# Editing a minibinder against a PadR-like regulator

The target is a PadR-like family transcriptional regulator from Thomasclavelia.

Target sequence: MLNKNNLYKLEMLLLGILIKQDCYGYEITKLIKNYSNDLIVIKDGTMHLILYKLLDERFISCYDKVVARKVRVYYHIEPAGIDKFKSMVIDFDNMLKGINNITAIIHMNNKKDEKLSIIDNKFVFYNTPLR

Starting binder: MLSPEVRRLLEEFEAAAERKFEEFRNSPDSEEGFQDFMLDYMAEIFEQVDDEDDSEDDFDEVDRAFRDVQREWRALVEEEERRRRRR

Predicted structure:
Amino acid sequence: MLNKNNLYKLEMLLLGILIKQDCYGYEITKLIKNYSNDLIVIKDGTMHLILYKLLDERFISCYDKVVARKVRVYYHIEPAGIDKFKSMVIDFDNMLKGINNITAIIHMNNKKDEKLSIIDNKFVFYNTPLR
Amino acid sequence: MLSPEVRRLLEEFEAAAERKFEEFRNSPDSEEGFQDFMLDYMAEIFEQVDDEDDSEDDFDEVDRAFRDVQREWRALVEEEERRRRRR
């Protein structure tokens, strides 16, 4: 479960959704919930605050579209937003690499009879005596 | 449909936005603080809409009100930039 203090990750998620398709705000919250298997649930109000900030920074734009006889505001990612998203993903991946390195080292050094490591998304056991 | 409390808050926001527009027209170097002004009102009003279990259409109506003010502010700033370039 992500807590409500992860706004920088929410901006990355919103931009990522909009790279795939133009959406209106309610649709974005549903897609994030669905893609995360219900692990990330965002209030619609919170989503609109983030959209306002992205609009103001010109990372996205909006336009009116008629869908099912209703006028909806659709959001579209701009080239600057694509660049921002790529930068955010790199930063996030680097943070994850650092965390995984620490976790792997701690697990390997704390076991006397075997060490646990993750290689190619599999657990690999090594029988290495502690010294 | 929007509740009386949300409608009152939006009317208050729109009046405050008009005062911000006038302040900018009179002193264009004072554009700071508009983002915080917008975010503060958005946080309050969207929280009230969330608490009242309002529909998707109510959220969209509130969002349009904020986008209209945002667009008007941007137009004011761009017009001032054009005036500065002509001088």

All structures and binding outcomes described here are computed predictions, not measurements.

## 1. L39D and E56K

With L39D and E56K, the mutant is a poorer predicted binder than the starting design, which remains the incumbent. Binder L39 originally rests against target Y52, and binder E56 forms a salt bridge with target R72. The mutant cannot be placed reliably, but charging a hydrophobic contact and reversing a paired charge are both plausible costs.

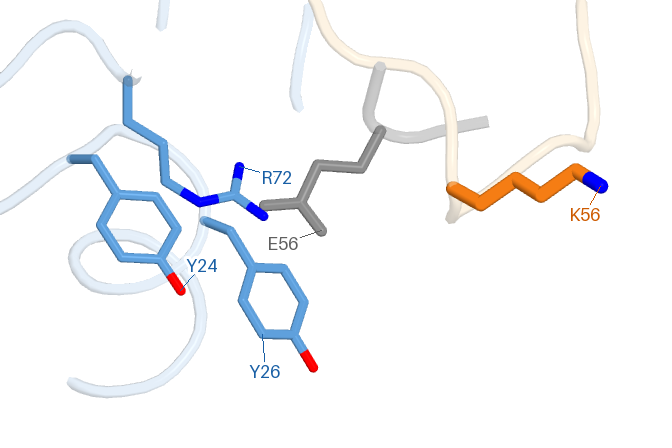
E56K near target Y24, Y26 and R72, with the old side chain gray, the new one orange and target residues blue. Only one of the repeated predictions is pictured each time, with dashes for its possible hydrogen bonds; only those that persist from model to model count as bonds in the text.

## 2. D50H and R64V

Predicted affinity falls with D50H and R64V. In the incumbent, D50 grazes target K43 and G45, while R64 hydrogen-bonds to the backbone of target V71. A valine side chain cannot make that bond, although the mutant's pose is too uncertain to confirm a cause.

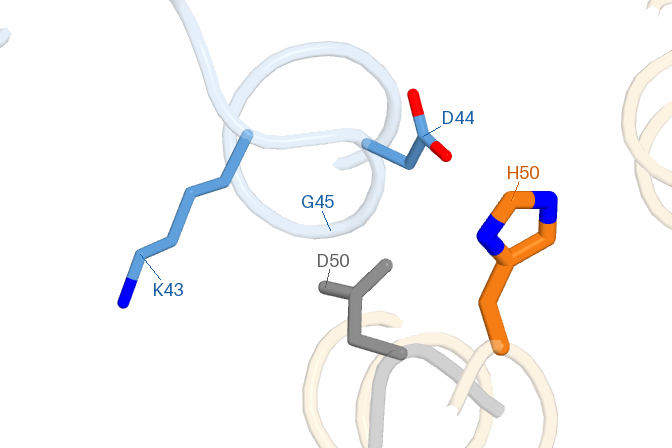
D50H beside target K43, D44 and G45.

## 3. Q70Y and E78A

The Q70Y, E78A mutant is inferior by the score. Bulky tyrosine replaces a glutamine lying against target Y52, and alanine removes the charge paired with target R58. Either might hurt, but no dependable pose emerges.

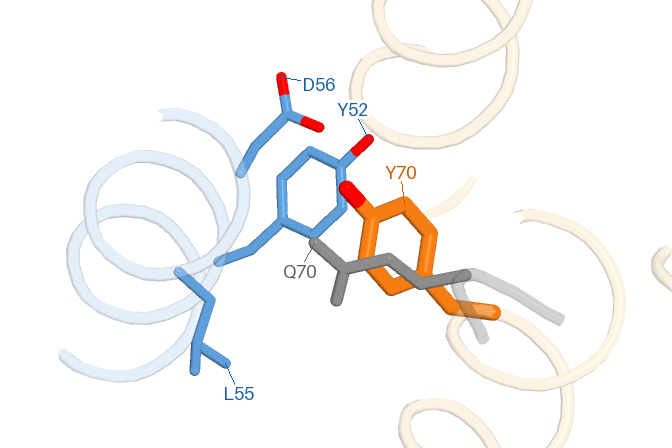
Q70Y, overlaid on the earlier pose, with target Y52, L55 and D56.

## 4. F59Y and D63M

Combining F59Y and D63M gives a far better predicted binder, which becomes the incumbent. Where binder F59 meets only target D44, tyrosine also reaches target Y26 and H48. Binder M63 stays against target H48 but gives up aspartate's hydrogen bond to target Y75. Broader packing and the removal of a charge may outweigh that loss, though neither edit can be credited alone.

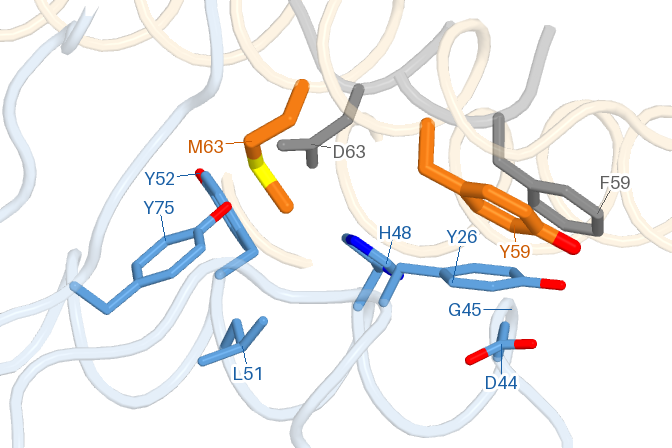
F59Y and D63M among target Y26, D44, G45, H48, L51, Y52 and Y75.

## 5. E56N and R64G

With E56N and R64G, predicted affinity falls steeply. Binder N56 still touches target Y24 and Y26 but lacks the salt bridge to target R72. Glycine loses arginine's hold on target V71 and V73, and may also destabilize the binder's third helix.

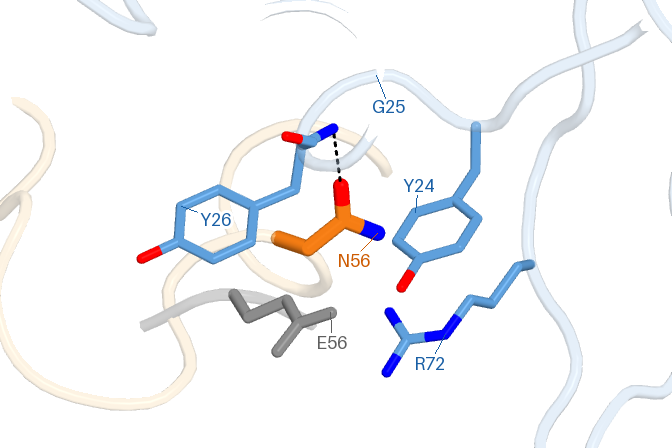
E56N with target Y24, G25, Y26 and R72.

## 6. M63N and R67L

The mutant carrying M63N and R67L is superior by the score, and both edits go forward. Binder N63 keeps the contact with target H48 and restores the hydrogen bond to target Y75, now without a charge. At binder position 67, arginine's contact with target C62 and salt bridge to target D64 give way to leucine packing against target V73, plausibly a good hydrophobic match. Binder R64 takes over the pairing with target D64.

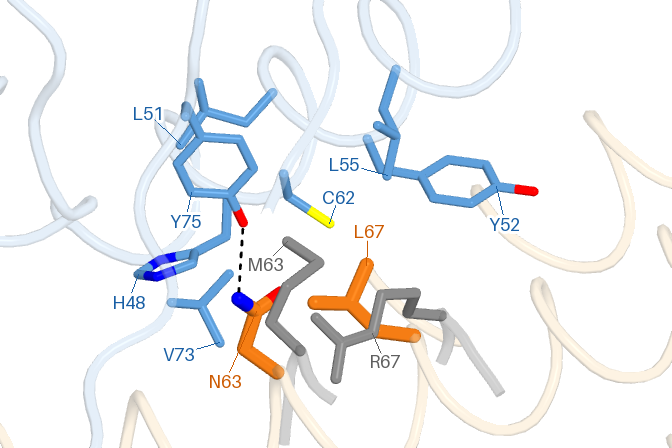
M63N and R67L amid target H48, L51, Y52, L55, C62, V73 and Y75.

## 7. D57N and Y59F

D57N with Y59F yields a poorer predicted binder. Binder D57 forms salt bridges with target K70 and R72, whereas asparagine only hydrogen-bonds to that lysine. Binder F59 touches more of the target than tyrosine does here, adding target Y26 and G45, so the missing charge or hydroxyl seems a likelier cost than packing at this position.

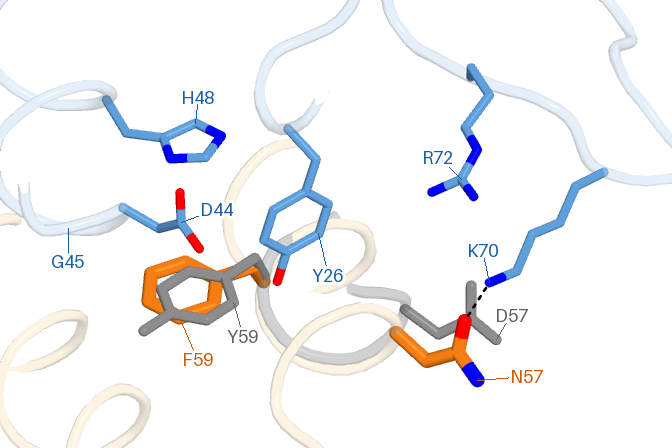
Y59F and D57N with target Y26, D44, G45, H48, K70 and R72.

## 8. F46L and D60M

After F46L and D60M, the design is inferior by the score. Binder L46 meets target G45, H48 and L49, as phenylalanine does, but offers less surface. Methionine forfeits the salt bridge from binder D60 to target R72, and binder D57 loses that partner too, suggesting weaker electrostatic attraction.

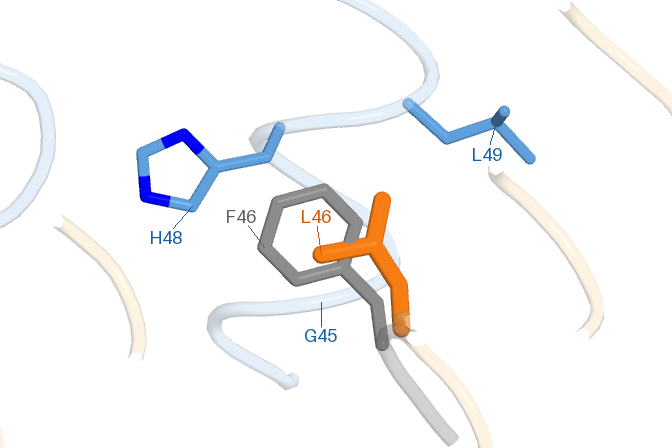
F46L against target G45, H48 and L49.

## 9. A43K and R74E

Predicted affinity is essentially unchanged by A43K and R74E, so the incumbent stays. Binder K43 gains packing against target L49. Binder E74 loses arginine's hydrogen bonds to the backbone of target L55 and D56, and exchanges one like-charged neighbor, target R58, for another, target D56. These effects may cancel, or each may be small.

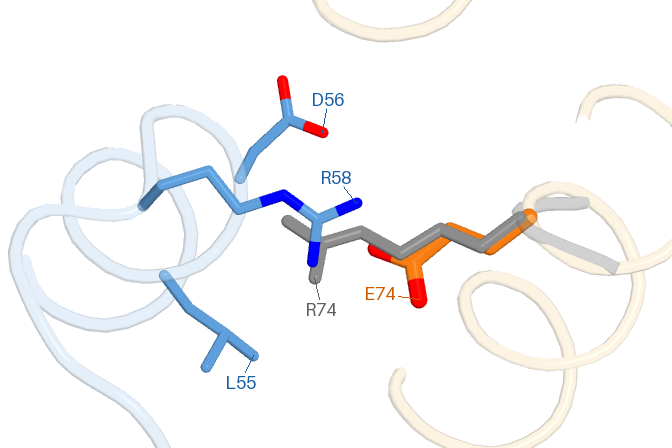
R74E near target L55, D56 and R58.

## 10. D50T and Q70L

Together, D50T and Q70L make a much poorer predicted binder. Threonine touches target D44 but lacks aspartate's hydrogen bond to the backbone of target G45. Leucine stays against target Y52 but cannot reproduce glutamine's bond to target D56. The binder shifts, possibly for want of these polar anchors, and its M42 and F46 leave target L49.

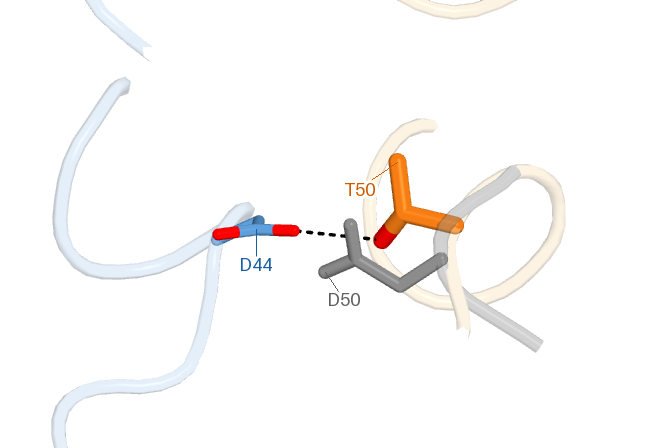
D50T beside target D44, with the old binder overlaid on the new pose.

## 11. D50E and R74M

The edits D50E and R74M lower predicted affinity. Glutamate preserves the charge and the contact with target K43 but misses the backbone of target G45, suggesting that length matters here. Methionine also drops arginine's backbone bonds to target L55 and D56.

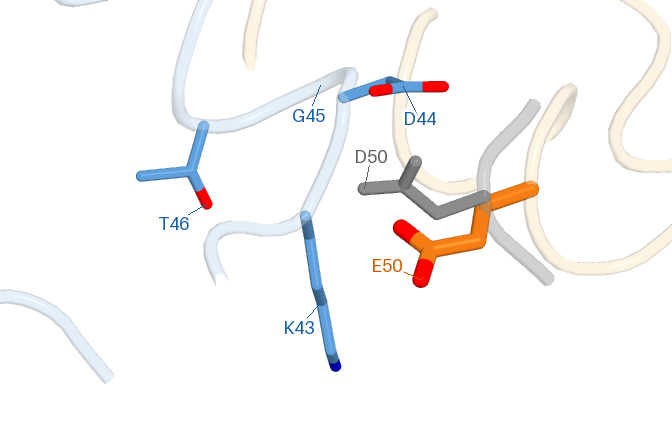
D50E with target K43, D44, G45 and T46.

## 12. F46Y and L67N

By the score, the F46Y, L67N mutant is greatly inferior. Binder Y46 retains target G45, H48 and L49 as neighbors, so its contacts do not explain the drop. Binder N67 loses leucine's packing against target V73, probably because it is too polar for that surface.

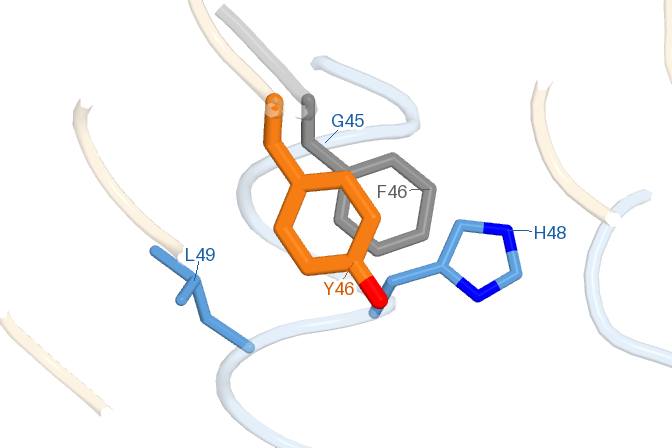
F46Y alongside target G45, H48 and L49.

## 13. L39T and D57E

Predicted affinity falls sharply with L39T and D57E. The smaller threonine no longer reaches target Y52. Binder E57 pairs with target K70 but not target R72, which suggests that charge alone cannot replace aspartate's geometry.

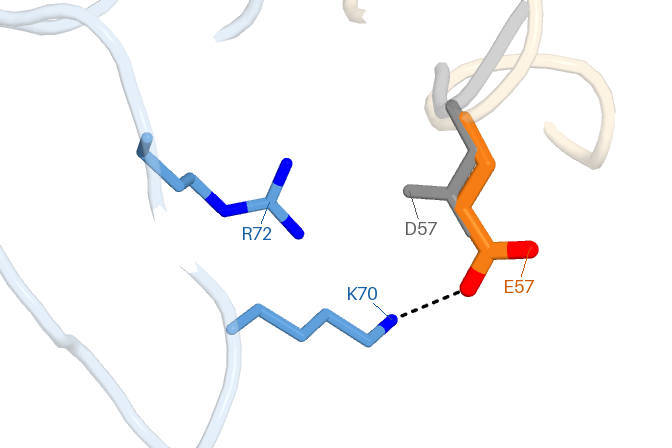
D57E with target K70 and R72.

## 14. Y59L and R64S

Introducing Y59L and R64S produces a poorer predicted binder. Leucine keeps the contact with target D44 but loses target H48. Serine merely brushes target V73, without arginine's links to target D64 and the backbone of target V71. Both replacements appear too short.

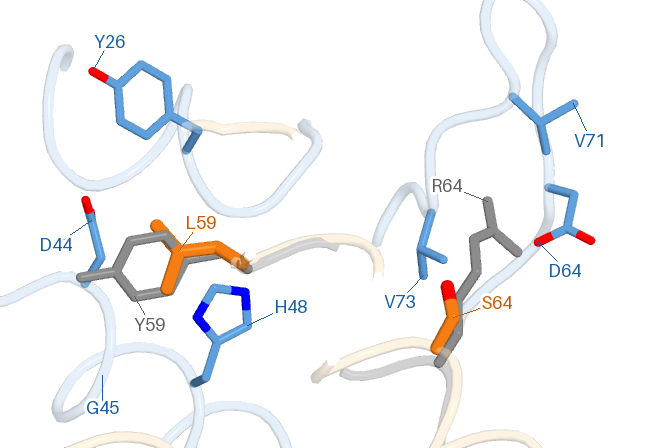
Y59L and R64S among target Y26, D44, G45, H48, D64, V71 and V73.

## 15. S27D and Q70H

With S27D and Q70H, predicted affinity rises, and the mutant becomes the incumbent. Binder Q70 lies against target Y52 and L55 and hydrogen-bonds to target D56. Histidine instead bonds to target Y52 while packing against it and target D56. Binder position 27, in a loop, has no lasting target contact in either form, so histidine is the likelier contributor, though its effect is not isolated.

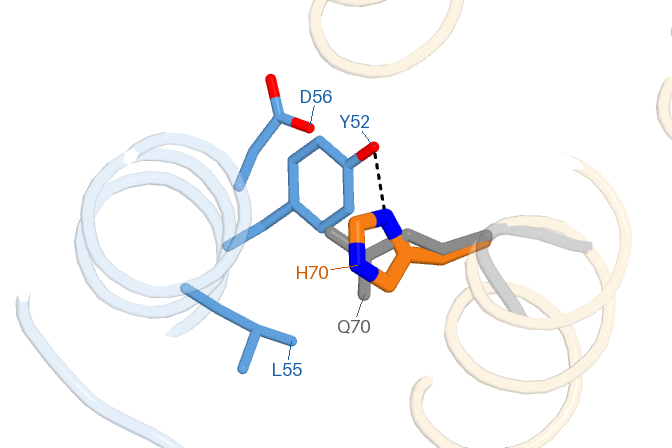
Q70H beside target Y52, L55 and D56.

## 16. F46L and D57H

The pairing of F46L and D57H is far inferior by the score. Leucine touches target H48 and Y52 but leaves target G45 and L49. Histidine disengages from target K70 and R72, and the lost salt bridges probably contribute to the decline.

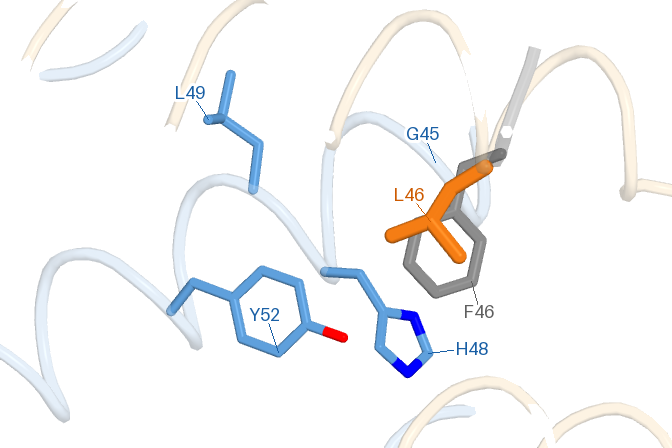
F46L with target G45, H48, L49 and Y52.

## What the target wants from a binder

The best design is mutant 15, a far better predicted binder than the start, with a confidently modelled interface. Its net edits are S27D, F59Y, D63N, R67L and Q70H.

Final binder: MLSPEVRRLLEEFEAAAERKFEEFRNDPDSEEGFQDFMLDYMAEIFEQVDDEDDSEDDYDEVNRAFLDVHREWRALVEEEERRRRRR

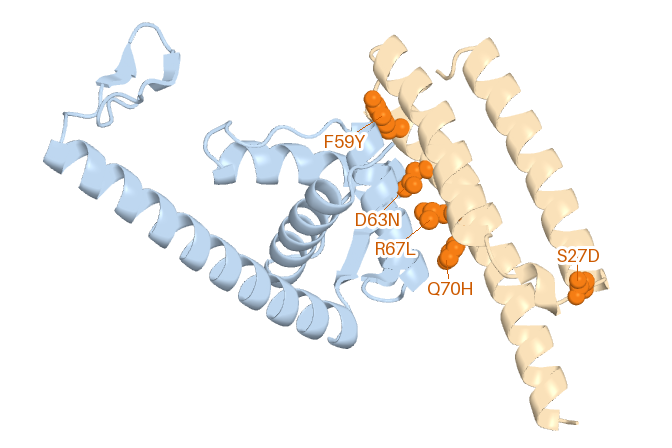
The final complex, with the target pale blue, the binder pale orange and side chains that differ from the start as orange spheres.

The binder's second and third helices carry the interface. Because the edits come in pairs, preferences at single positions are inferences.

On the second helix, the predictions favor hydrophobic L39 and F46, which join the untested M38 and M42 in covering the target surface around H48, L49 and Y52. A short acid, binder D50, suits the backbone of target G45.

On the third helix, they favor acidic E56, D57 and D60 facing the basic patch of target K70 and R72. They also favor tyrosine at binder position 59 and a neutral hydrogen-bonding residue at 63, both against target H48. A long, positive R64 and a hydrophobic L67 on the binder suit the strand surface around target V73, and a medium-sized polar residue, preferably histidine, suits binder position 70.

The predictions disfavor neutralizing those acids, lengthening binder D50 or D57, shortening binder Y59 or R64, replacing binder F46 with leucine or tyrosine, and making binder L39 or L67 polar.